Side-chain substitutions in a nanobody against ClpS

The target is the ATP-dependent Clp protease adapter protein ClpS from Gammaproteobacteria.

Target sequence: MGKTSDRLDEQHLAEEQVKDAVRPPSMYKVILINDDYTPMEFVIDVLQKFFSYDVERATQLMLRVHYQGKAVCGIYTAEVAETKAVHVNRYARENEHPLLCTLEKA

Starting nanobody, numbered sequentially along the chain: EVQLVESGGGLVQPGRSLTLSCAASGFTVSDYAMGWYRQAPGKQRELVAAIIRGVTLYADSVKGRFTISRDNAKNSIYLQMNSLRPEDTALYYCARSRIMNRRGPDVWGQGTQVTVSS

The two are predicted to dock like this:
């Protein structure tokens, strides 16, 4: 078990219906979508900056976005995935690029 | 003058191999995204393989059978095609794409025909 102390604190005698088994969190794909305007170098930068890819892997994913229309950049819990998508989209707009980062339940 | 010249096409039997070559002039291949495309009769032109800075991408239909490579000293790119199938029959084009945007290729070669037939 070893489930955390936070869970023990939150298991205040619930009633209910119980959630006696630890349920894995819902996971979401963070996806970049191709467009005709965002430079290839900017997509590589995004992948390195927000997803921690090295330059070779970031370039491979950028090629997938460019030639195949989209690419999964990572799979995360809902909160982390949403944060990454928000940050990527904000960064793109700050640099005046239309690059779109979306979520899809895994 | 910017040019791409393909060579190496021909008629081959299924299961055999061919190597396509693309010689570039008027620009340095390492400064661009380079690709091989193909167009079969009655079909749209499709990407076969792409390379930028040594990183490659392949269409699913050719992955594991085809290999794109670049030789900077010869300012050329190549497509090694192994285990050829009749479905690979097409006119093959070398193409250059700028990295400052993601619009399609801005320079095309004339194409080289590959025919895979018994």
């Amino acid at each position: 078990m070893g489930k955390t102390s936070d869970r023990l604190d939150e298991q205040h005698l619930a009633e209910e219906q119980v959630k006696d088994a630890v349920r894995p969190p819902s996971m979401y794909k963070v996806i970049l979508i191709n467009d005709d305007y965002t430079p290839m170098e900017f997509v590589i930068d995004v992948l390195q900056k927000f997803f921690s890819y090295d330059v070779e892997r970031a370039t491979q994913l950028m090629l997938r976005v460019h030639y195949q229309g989209k690419a999964v950049c990572g799979i995360y819990t809902a909160e982390v995935a949403e944060t990454k998508a928000v940050h990527v989209n904000r960064y793109a707009r700050e640099n005046e690029h239309p690059l779109l980062c979306t979520l899809e339940k895994a | 003058e910017v040019q791409l010249v393909e060579s190496g096409g021909g008629l081959v039997q299924p299961g055999r191999s061919l190597t396509l070559s693309c010689a570039a002039s008027g620009f340095t291949v390492s400064d661009y995204a380079m690709g091989w495309y193909r167009q079969a009769p009655g079909k749209q032109r499709e990407l076969v393989a792409a390379i930028i800075r040594g990183v490659t991408l392949y269409a699913d239909s050719v992955k594991g059978r085809f290999t794109i490579s670049r030789d900077n000293a010869k300012n050329s790119i190549y497509l090694q095609m192994n285990s050829l199938r009749p479905e690979d029959t097409a006119l093959y084009y070398c193409a250059r794409s700028r990295i400052m945007n993601r619009r399609g290729p801005d320079v095309w070669g004339q194409g080289t025909q590959v025919t895979v037939s018994s």

Every structure and binding effect described here is computed rather than measured.

1. Predicted binding by the I99→T variant resembles that of the starting design, which remains the current lead. In CDR3, I99 rests against target M40 and E41 and forms a backbone hydrogen bond with M40. Threonine gives up the E41 contact but preserves both interactions with M40, suggesting that the full isoleucine side chain is dispensable.

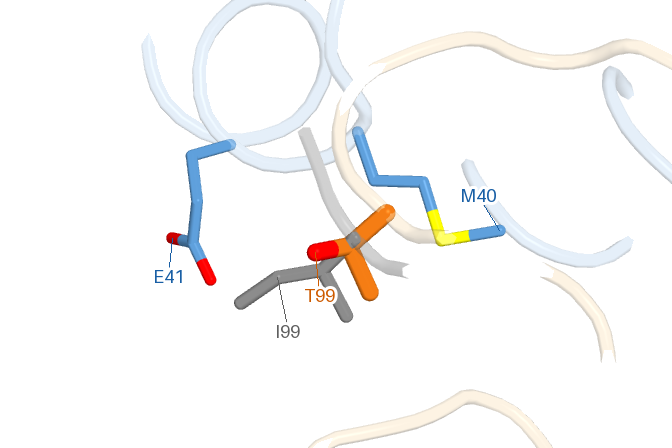
I99→T beside target M40 and E41, with the old side chain gray, the new one orange and target residues blue. Here and below, any dashes link polar atoms that lie close in one sampled model; a bond that most other predictions lack is treated as absent in the text.

2. Computationally, the binder carrying R102→E binds less well than the current lead. This CDR3 arginine forms a salt bridge with target D35, hydrogen-bonds to the D35 and T38 backbones, and lies against D36, M40 and their neighbors. The variant cannot be placed reliably, but repulsion between glutamate and the target's two aspartates is a plausible cause.

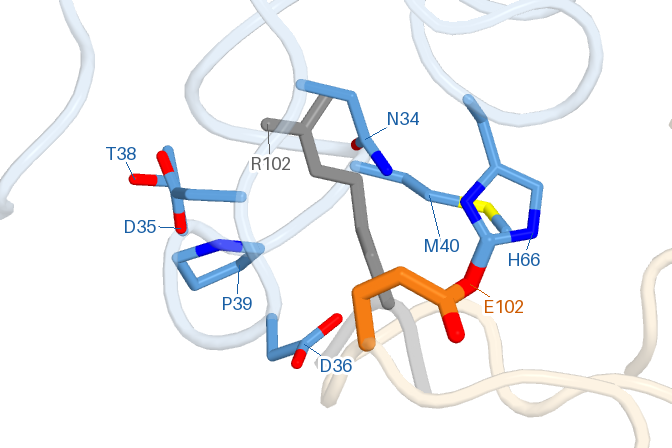
R102→E with target D35, D36, T38, M40 and H66.

3. For A50→M, the predicted outcome is a large loss of affinity. The methyl group of A50, in CDR2, sits against target Y67. No dependable model of the variant complex emerges, so crowding by the longer methionine is only an inference.

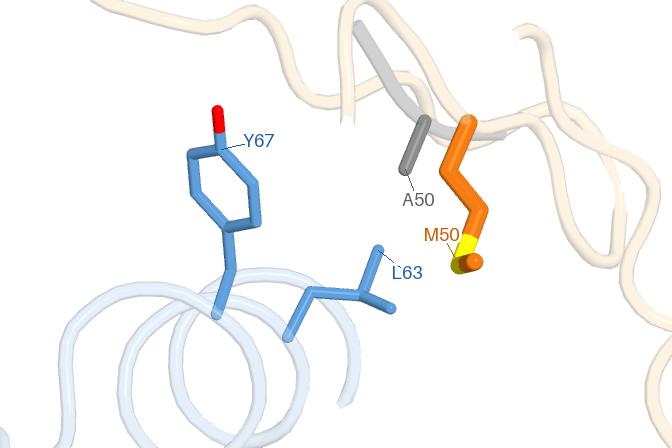
A50→M with target L63 and Y67.

4. The R102→M substitution is expected to leave the nanobody better able to bind. The salt bridge to target D35 disappears, but methionine reaches target M62 and V65 while still touching N34, M40 and H66. Its backbone hydrogen-bonds to target D36, T38 and H66. A flexible, nonpolar side chain apparently gains more from this hydrophobic cluster than arginine gains from its charge. This variant becomes the current lead.

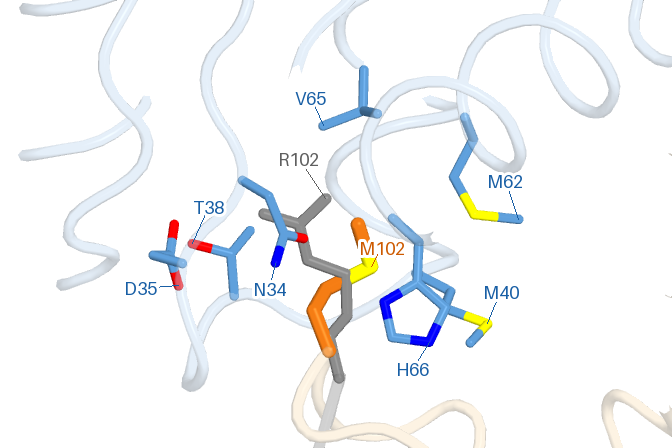
R102→M with target N34, D35, M40, M62, V65 and H66.

5. With S97→F, predicted binding deteriorates sharply. S97, in CDR3, only grazes target M40 and Y67. The variant has no trustworthy bound structure, though the loss may mean that the space beside the serine cannot comfortably hold an aromatic ring.

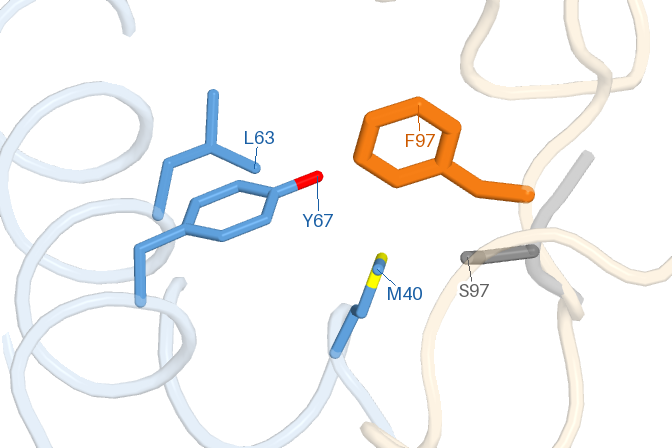
S97→F with target M40, L63 and Y67.

6. Modelled binding by the V55→A variant trails that of the current lead. V55, in CDR2, spans E56, T59 and Q60 on a target helix, whereas alanine reaches only T59. The branches of valine probably supply useful coverage of this surface.

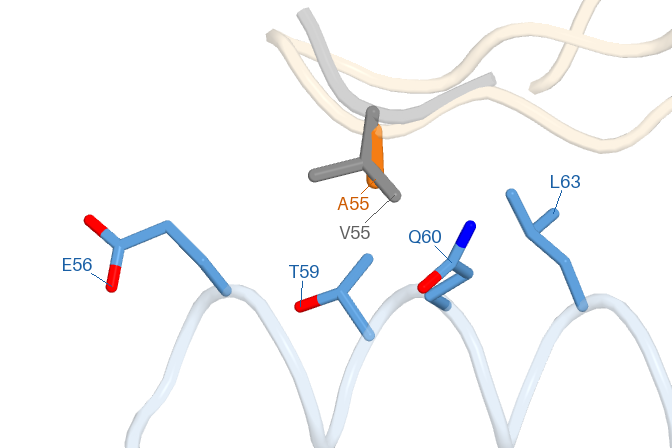
V55→A with target E56, T59, Q60 and L63.

7. In the calculations, the binder carrying G104→L binds comparably to the current lead. Glycine and leucine alike merely brush target H66, so the added CDR3 side chain seems to find little to engage. Despite small contact changes elsewhere in the loop, the lead keeps glycine.

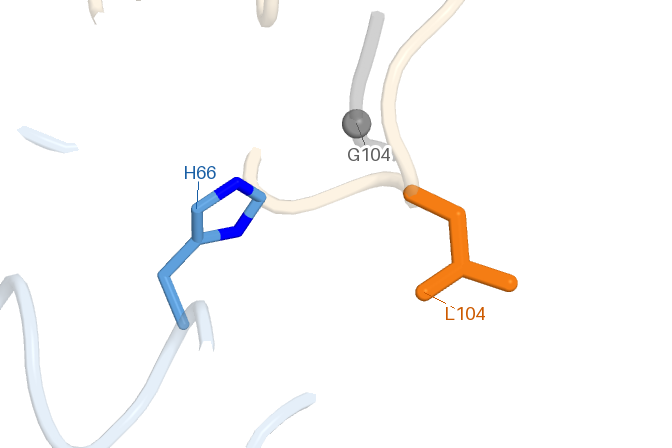
G104→L with target H66.

8. For R103→G, the prediction is essentially unchanged affinity. This CDR3 arginine leans on target loop residues D36 and Y37. Glycine loses that packing but makes backbone hydrogen bonds to target D36 and H66, which may compensate. The substitution is not carried forward.

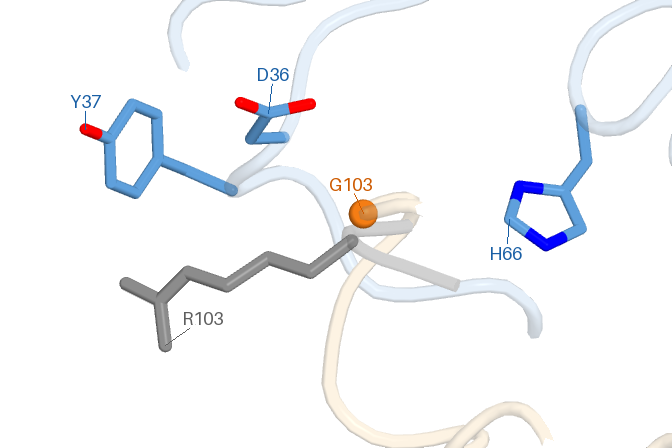
R103→G with target D36, Y37 and H66.

9. The I99→P substitution is predicted to leave the nanobody about as able to bind as the current lead. Proline loses packing against target M40 but retains the backbone hydrogen bond, presumably through its carbonyl, since it has no amide hydrogen. As with threonine, the main chain appears to matter more than the side chain. The lead is unchanged.

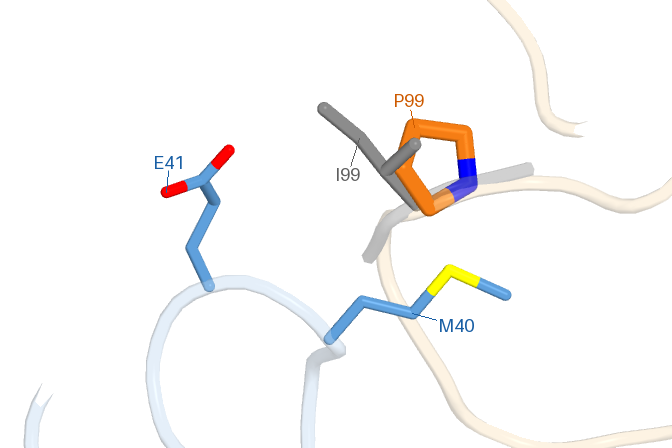
I99→P with target M40 and E41.

10. With R53→Y, computed binding holds steady. In CDR2, a salt bridge to target E41 gives way to a hydrogen bond with the same residue. A neutral donor seems to serve this carboxylate about as well as a charged one, and the lead retains arginine.

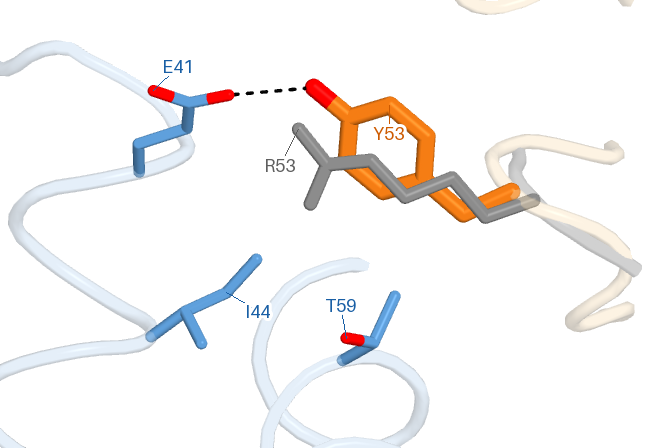
R53→Y with target E41, I44 and T59.

11. Predicted binding by the I52→Y variant surpasses that of the current lead. I52, in CDR2, contacts only target L63. Tyrosine keeps that contact, extends to target M62 and hydrogen-bonds to E41. Its ring and hydroxyl appear well matched to a site where nonpolar helix residues adjoin an acidic one. The variant, carrying Y52 and M102, becomes the current lead.

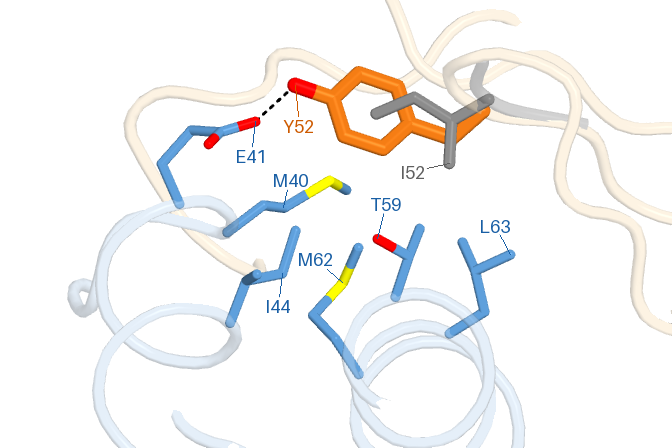
I52→Y with target E41, M62 and L63.

12. Computationally, the binder carrying Y52→I + T56→I binds far less well than the current lead. Restoring isoleucine at 52 removes the interactions with target E41 and M62. Nearby in CDR2, T56 scarcely meets target Q60 and L63, while I56 makes a backbone hydrogen bond to Q60. Variant 11 implies that losing tyrosine accounts for some of the decline; the effect of I56 alone is untested.

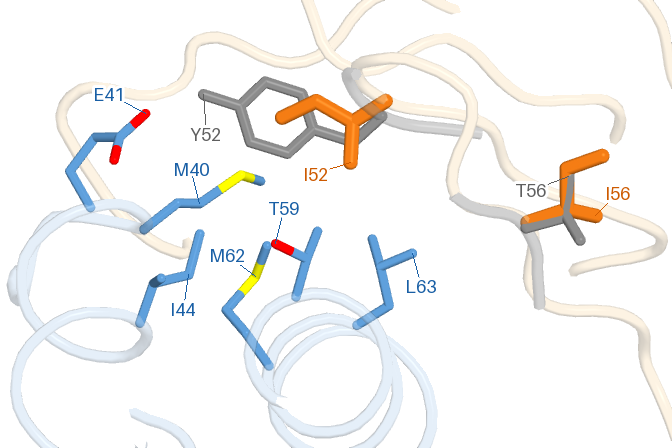
Y52→I + T56→I with target E41, T59, M62 and L63.

13. For M102→E, the predicted outcome is a loss of affinity. Methionine nestles among target N34, M40, M62, V65 and H66, but glutamate retains only a backbone hydrogen bond to H66. Together with variant 2, this suggests that negative charge is poorly suited to a hydrophobic site bordered by aspartates.

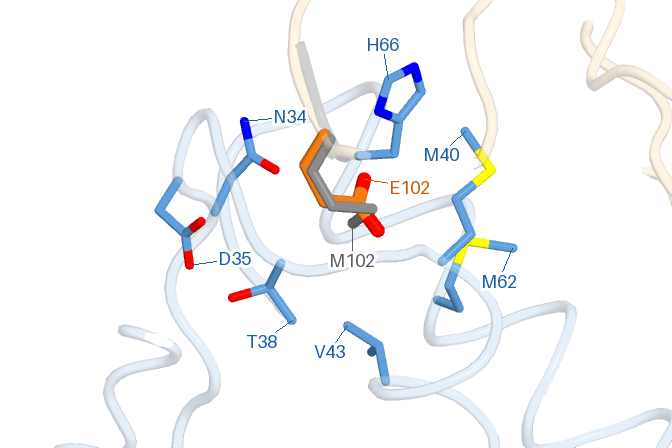
M102→E with target N34, D35, M40, M62 and H66.

14. The G35→I + V55→N pair is expected to leave the nanobody much less able to bind. In CDR1, isoleucine presses against target Y67, which glycine hardly reaches, and the binder's own Y37 loses contact with that ring. N55 keeps target E56 and T59 but loses Q60, while binder M102 separates from target M62. Crowding at 35 and added polarity at 55 could both contribute, and their effects cannot be separated here.

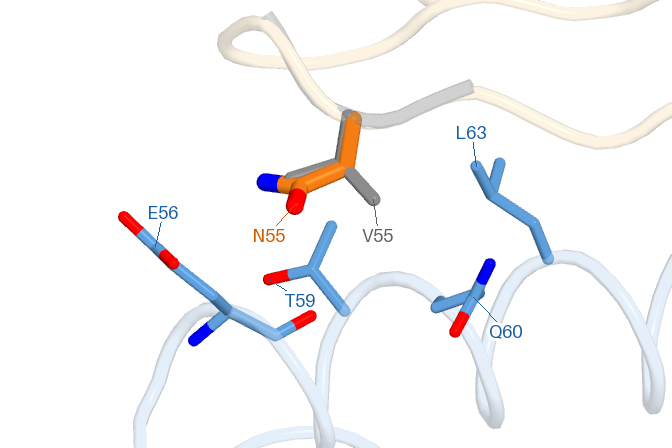
V55→N with target E56, T59, Q60 and L63.

15. When S97→F is made in the lead containing Y52, predicted binding deteriorates. Phenylalanine lies against target H66 and Y67, which serine only skims, but the contact between binder Y37 and target Y67 is lost. Added bulk may disturb existing packing around that tyrosine, consistent with variant 5.

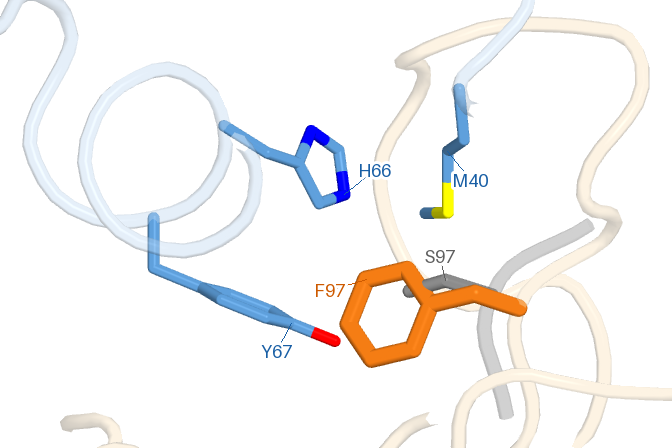
S97→F with target M40, H66 and Y67.

16. Modelled binding by the S97→D + I99→P variant exceeds that of the current lead. Where serine makes only marginal contact, aspartate hydrogen-bonds to target H66 and Y67 and rests against Y67. Proline preserves both the backbone bond and the packing with target M40, and binder M102 adds contacts with target P39 and V43. Proline's neutral result in variant 9 hints that aspartate matters, but that test used a different lead, so the gain belongs to the pair. Both substitutions enter the current lead.

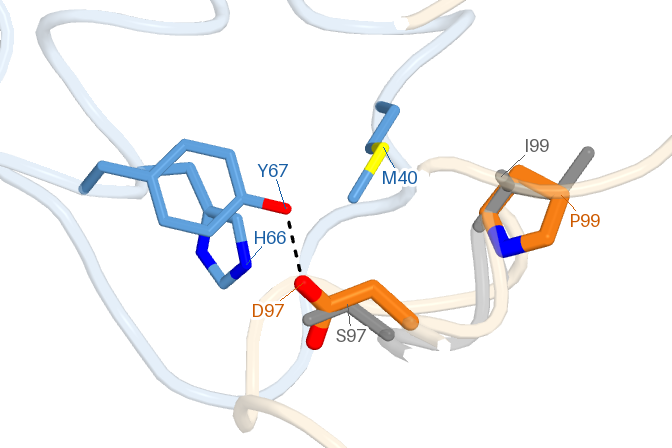
S97→D + I99→P with target M40, H66 and Y67.

17. In the calculations, the binder carrying A50→Y binds less well than the current lead. Both residues sit against target Y67, so the contacts alone do not explain the loss. Taken with methionine in variant 3, the result suggests limited room at position 50.

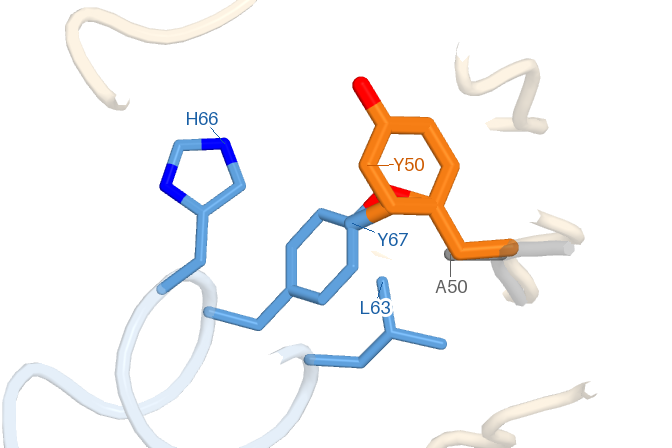
A50→Y with target L63, H66 and Y67.

The best design overall is variant 16, which carries I52→Y + S97→D + I99→P + R102→M. It is predicted to bind far better than the starting nanobody, and its interface is modelled with confidence.

Final sequence: EVQLVESGGGLVQPGRSLTLSCAASGFTVSDYAMGWYRQAPGKQRELVAAIYRGVTLYADSVKGRFTISRDNAKNSIYLQMNSLRPEDTALYYCARDRPMNMRGPDVWGQGTQVTVSS

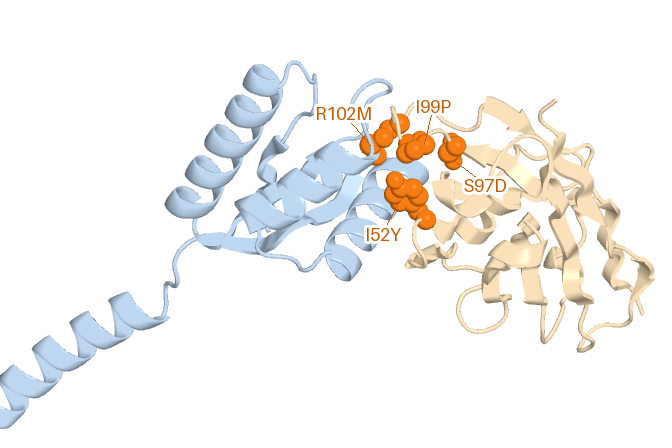
The whole final complex, with the target pale blue, the binder pale orange and side chains that differ from the start as orange spheres.

Against ClpS, the predictions favor a flexible, nonpolar side chain at binder position 102, where methionine reaches target M40, V43, M62 and V65 while its backbone bonds to the adjoining loop. At 52 they favor tyrosine, which combines packing on target M62 and L63 with a hydrogen bond to E41. They also favor a short, polar aspartate at 97, facing target H66 and Y67, at least when paired with proline at 99.

Around these positions, the models prefer valine at 55 against the target helix and a small alanine at 50 against target Y67. They accept either arginine or tyrosine at 53 as a partner for target E41. Binder position 99 tolerates varied side chains that preserve its backbone bond to target M40, and 103 and 104 tolerate the substitutions tried. The predictions argue against negative charge at 102, trimming the side chain at 55, and adding bulk at 50 or 97, beside target Y67.